# Shaping a minibinder against a DUF2508 family protein

A phenylalanine sat among the charged side chains of a helical surface on the target, a DUF2508 family protein from Bacillaceae. Across it lay a three-helix minibinder of 73 residues.

Target sequence: MLFRRKGRLKREFNDKLMQQMDQVKTEWTNKKKLVERSFDPSREFIAEAKLAEAKYFFLFREAKERKISIKGR

Starting binder: SSSPTIEDLRAFIRAVRELAPVNPEQARREIREMLELAELFKKVAGPDERPEVVSLIKIVERALKSVERAISQ

This is the structural model for those sequences.
């Protein structure tokens, strides 16, 4: 078993996870802003915003549960 | 008992189900993206955490199958 390789892959996956979380946070923020600015948002648009919010908080809390760094950059 | 991250995952699945009738392609894409994120958590998880992440993956897989069946009608 190559512990050095496993440790490097874990860091690489953690970095990729943090990048994905930043992207999801940006998507949620953008969709939330668009819904707030919409006069009569469609059900599809509202569902997309709920989805982005749930996705972000799932990732945020899962990372916190696993004690992964969650700096929002 | 249900953890906060499981509750967030269920909220995500509900939002995907709301989206599926009006945008089935996006609904499929969002579930598959969540599965990829859950697999990423599995790769970072320690031995004690991995069984919980596997349980989350199974929930997402079942939701994807359910959404795809609903779309196929």

That ring, target Phe58, touched all three binder helices. Helix 1 also covered target Leu51, while helix 2 ran past Lys55 toward Phe13. All structures were predicted, and every effect on binding was judged by computation rather than measured. Each candidate made one swap in the current lead, initially the starting binder.

## 1. V44I

Binder Val44, at the end of helix 2, touched target Lys10, Phe13 and Ile68, with a backbone hydrogen bond to Lys10. Predicted affinity increased with isoleucine, and the swap was kept. Ile44 retained the hydrogen bond and also reached Asn14 and Leu17, so its extra carbon probably filled this patch more fully.

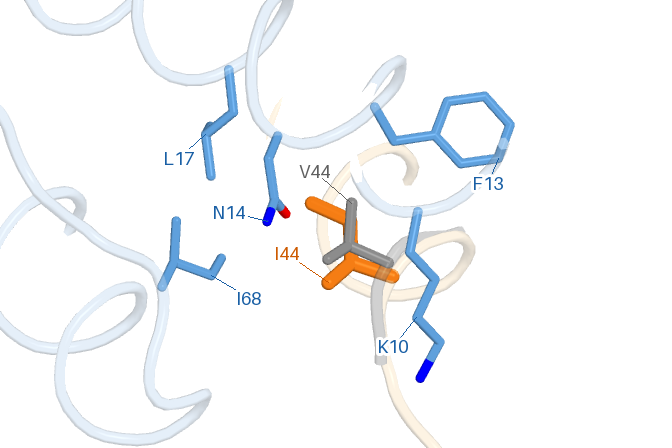
V44I, with the old side chain gray, the new one orange, and target Lys10, Phe13, Asn14, Leu17 and Ile68 blue. Here and below, any dashes link polar atoms that lie close in one sampled model; only those that persist from model to model count as bonds in the text.

## 2. F41D

On helix 2, binder Phe41 lay against target Leu17, Leu59, Glu62, Ala63 and Ile68. Aspartate was predicted to be beneficial and entered the current lead. Asp41 touched Phe13 and formed a salt bridge with Arg66, despite lying near the similarly charged Glu62. Binder Leu37 gained contacts with target Phe13, Lys16 and Leu17, so removing the bulky ring may have mattered more than adding a charge.

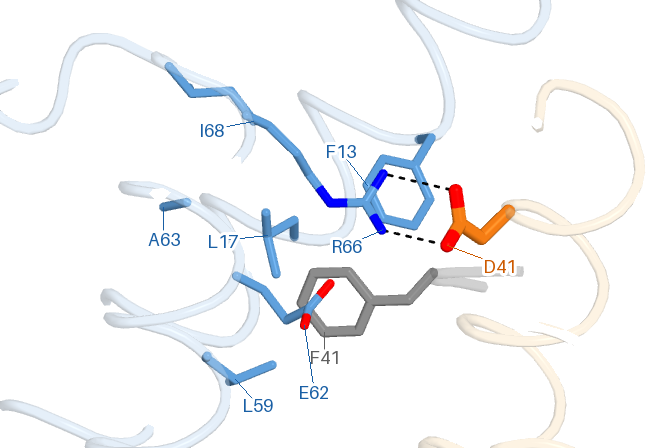
F41D among target Phe13, Leu17, Leu59, Glu62 and Arg66.

## 3. L9M

Binder Leu9, in helix 1, rested on target Phe58. The swap was predicted to be neutral and was set aside. Methionine met the same ring, apparently an equivalent hydrophobic partner.

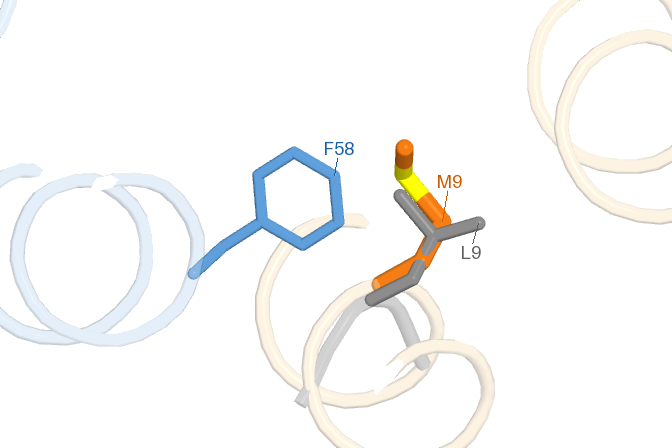
L9M beside target Phe58.

## 4. A38Q

Binder Ala38, in helix 2, had no consistent contact with the target. Predicted affinity was higher with glutamine, and this candidate became the current lead. Gln38 reached target Phe58 and hydrogen-bonded to Glu62, while binder Leu56 regained contact with Phe58. A longer side chain with a polar tip plausibly suited a spot where a ring adjoined an acid.

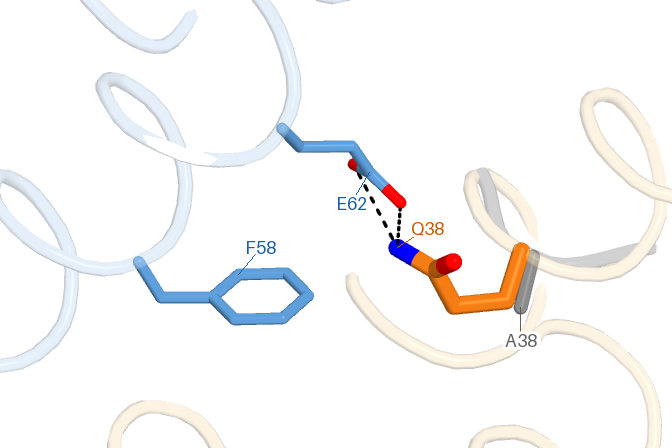
A38Q with target Phe58 and Glu62.

## 5. L56V

From helix 3, binder Leu56 leaned on target Phe58. Valine left predicted affinity about the same, so leucine stayed. The shorter side chain only grazed the ring, suggesting that this contact contributed little.

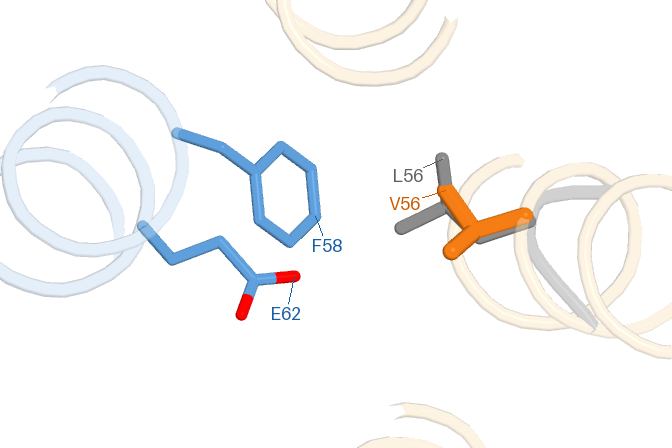
L56V near target Phe58 and Glu62.

## 6. K43M

Binder Lys43, late in helix 2, touched target Leu9. Predicted affinity decreased with methionine, and the swap was dropped. Met43 still touched that leucine, but binder Gln38 lost target Phe58 and Glu62, and binder Leu37 lost Leu17. The cost may have arisen from these changes farther along the helix.

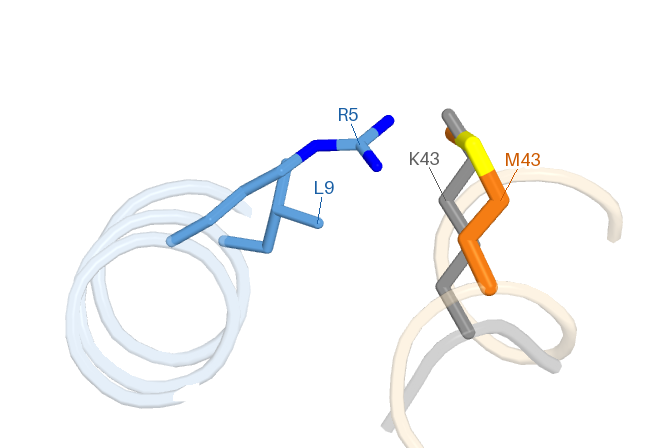
K43M with target Arg5 and Leu9.

## 7. L37A

Binder Leu37, in helix 2, nestled against target Phe13, Lys16 and Leu17. Alanine was predicted to be deleterious and was discarded. It scarcely reached Phe13, probably leaving the hydrophobic patch underfilled. The Gln38 contacts also disappeared, as did the salt bridge from binder Glu33 to target Lys55.

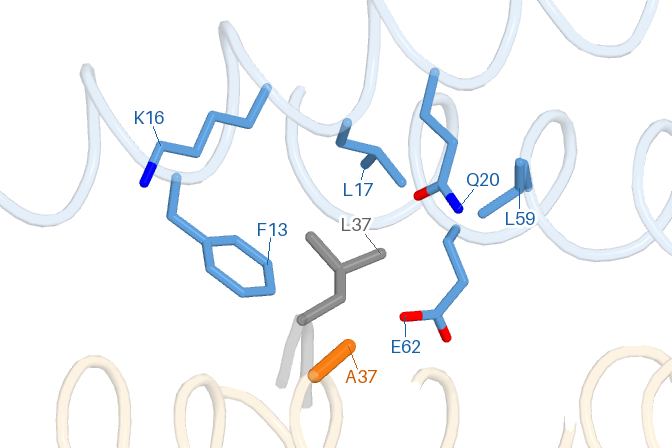
L37A with target residues including Phe13, Lys16 and Leu17.

## 8. D41A

Binder Asp41 touched target Phe13 and paired with Arg66, close to Glu62. With alanine, predicted affinity was far lower, and aspartate remained. Ala41 only brushed Leu17, Arg66 and Ile68, and the binder shifted, taking its Leu37 off target Phe13 and Lys16. A methyl group was perhaps too small to support this part of the interface.

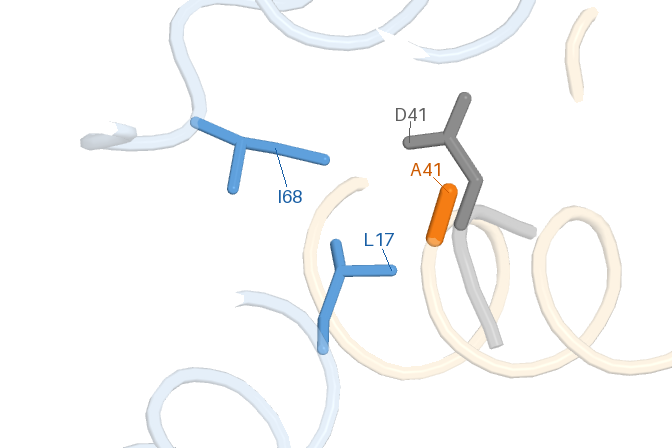
D41A near target Leu17 and Ile68, with the old binder overlaid on the new pose.

## 9. E52N

Binder Glu52, in helix 3, sat near another acid, target Glu65. Asparagine made no appreciable difference to predicted affinity and was not retained. It removed the like-charge pairing but hardly met Glu65, and any repulsion there had probably been mild.

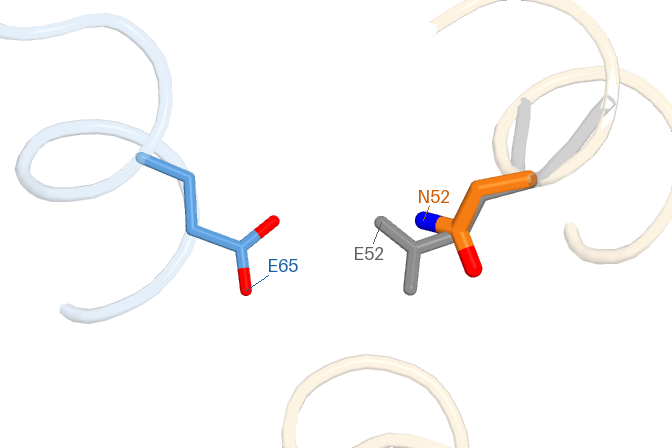
E52N opposite target Glu65.

## 10. L19V

In helix 1, binder Leu19 contacted target Ala47. The predicted effect of valine was neutral, leaving the current lead unchanged. Val19 touched Ala47, Glu48 and Leu51, but polar links from binder Glu18 to target Lys50 and from binder Asn23 to target Glu44 were lost. Gains and losses may have cancelled.

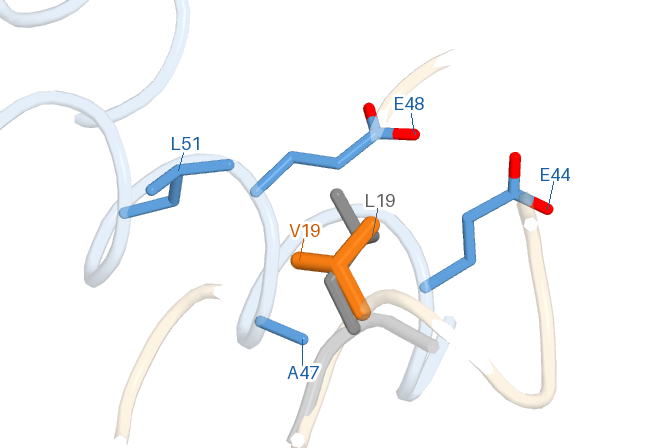
L19V with target Glu44, Ala47, Glu48 and Leu51.

## 11. A45L

Binder Ala45, in the loop after helix 2, made no lasting target contact. Leucine lowered predicted affinity and was rejected. It found no steady partner either, so its own contacts did not explain the result. An indirect effect was possible, since binder Gln38 lost its partners and Leu37 lost target Leu17.

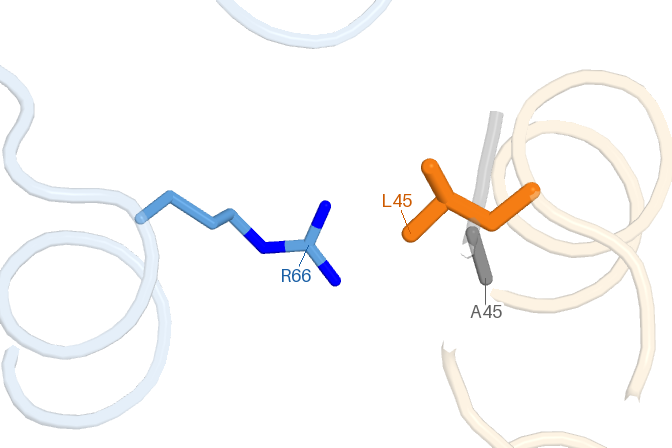
A45L shown with target Arg66.

## 12. F12Y

The ring of binder Phe12, in helix 1, lay over target Leu51 and Lys55. Tyrosine was predicted to be neutral, and phenylalanine stayed. Tyr12 preserved those contacts and added Ala54, suggesting that the shared ring did the work.

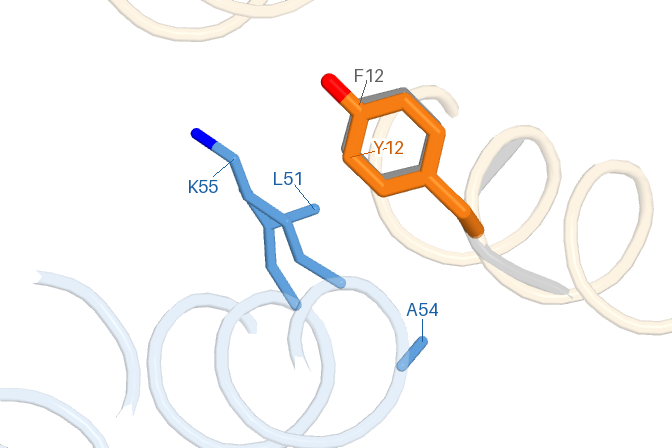
F12Y against target Leu51, Ala54 and Lys55.

## 13. E30L

Binder Glu30, in helix 2, touched target Leu51 and formed a salt bridge with Lys55. Predicted affinity decreased sharply, and the candidate was discarded. Leu30 touched both residues but could not balance the lysine's charge, a likely penalty beside a hydrophobic patch. Binder Gln38 also lost its contacts, so the bridge may not have been the whole explanation.

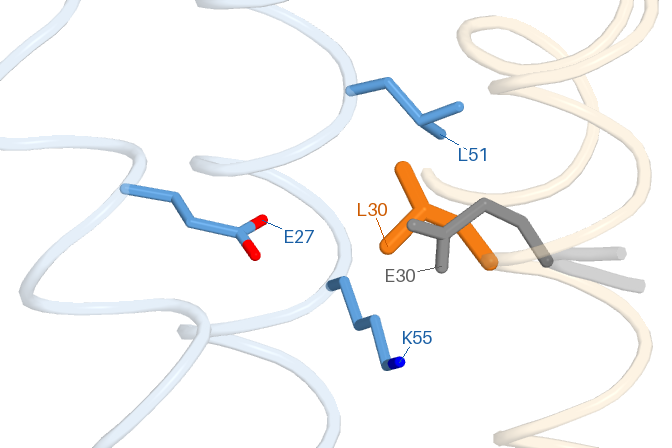
E30L with target Glu27, Leu51 and Lys55.

## 14. D8A

Binder Asp8, in helix 1, contacted target Phe58 and made a salt bridge with Arg61. Predicted affinity held roughly steady with alanine, which was not adopted. Ala8 kept only the Phe58 contact. The bridge was apparently dispensable, as ion pairs often are when water can replace a partner.

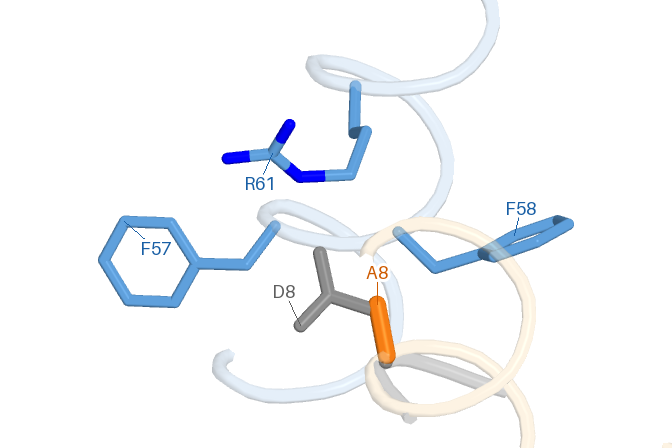
D8A beside target Phe57, Phe58 and Arg61.

## 15. D41K

This swap reversed the charge of binder Asp41, which lay by target Phe13, Glu62 and Arg66. It was predicted to be neutral, and aspartate stayed. Lys41 kept Phe13 and formed a salt bridge with Glu62, while binder Gln38 lost its hydrogen bond to that acid. With both an acid and a base nearby, either charge could seemingly find a partner.

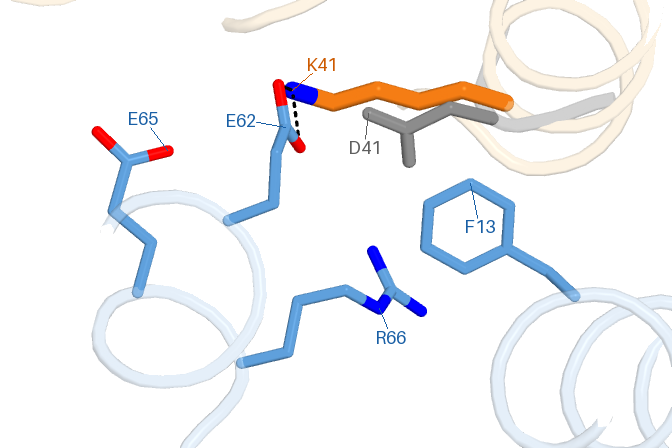
D41K among target Phe13, Glu62, Glu65 and Arg66.

## 16. D41I

Here a branched hydrocarbon replaced binder Asp41, the neighbor of target Phe13 and partner of Arg66. Predicted affinity was about unchanged, and the current lead stood. The binder shifted, and Ile41 settled against target Leu17, Glu62, Ala63 and Ile68. Hydrophobic contact probably made up for the lost bridge, as alanine could not.

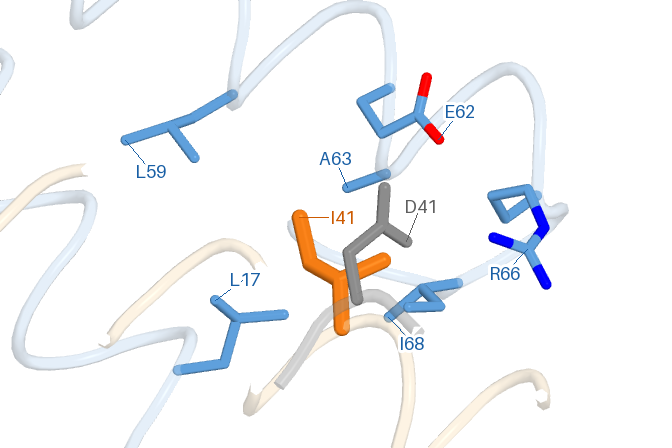
D41I with target Leu17, Glu62, Ala63, Arg66 and Ile68, the old binder overlaid on the new pose.

## What this target wants from a binder

The best design was candidate 4, combining V44I, F41D and A38Q. Its modelled interface was confident, and its predicted affinity was far higher than that of the starting binder.

Final binder: SSSPTIEDLRAFIRAVRELAPVNPEQARREIREMLELQELDKKIAGPDERPEVVSLIKIVERALKSVERAISQ

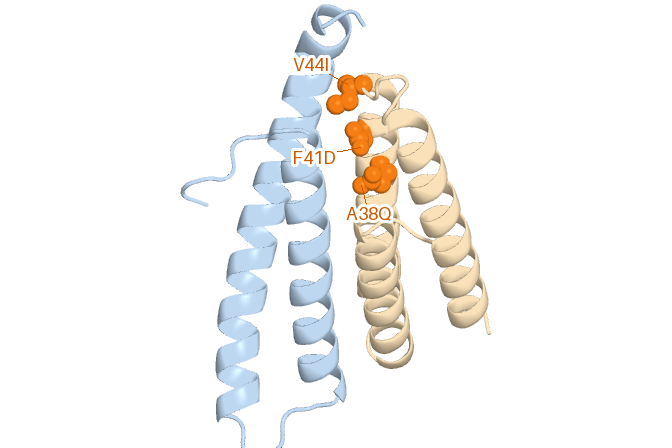
The final complex, with the target pale blue, the binder pale orange, and the side chains changed by A38Q, F41D and V44I as orange spheres.

The predictions placed the most weight on binder helix 2. They favored substantial hydrophobic side chains, Leu37 and Ile44, around target Phe13, along with Gln38 reaching target Phe58 and Glu62, and acidic Glu30 facing target Lys55. At binder position 41, aspartate was favored over phenylalanine, and lysine or isoleucine later did about as well as aspartate. Helices 1 and 3 helped cover target Leu51 and Phe58, and tolerated the swaps tried without predicted gain.

The predictions argued against alanine at binder positions 37 and especially 41, against hydrophobic replacements for Glu30 or Lys43, and against leucine at loop position 45. Several of these swaps also detached Gln38 from the target, so a swap is best judged by its effect along the whole helix.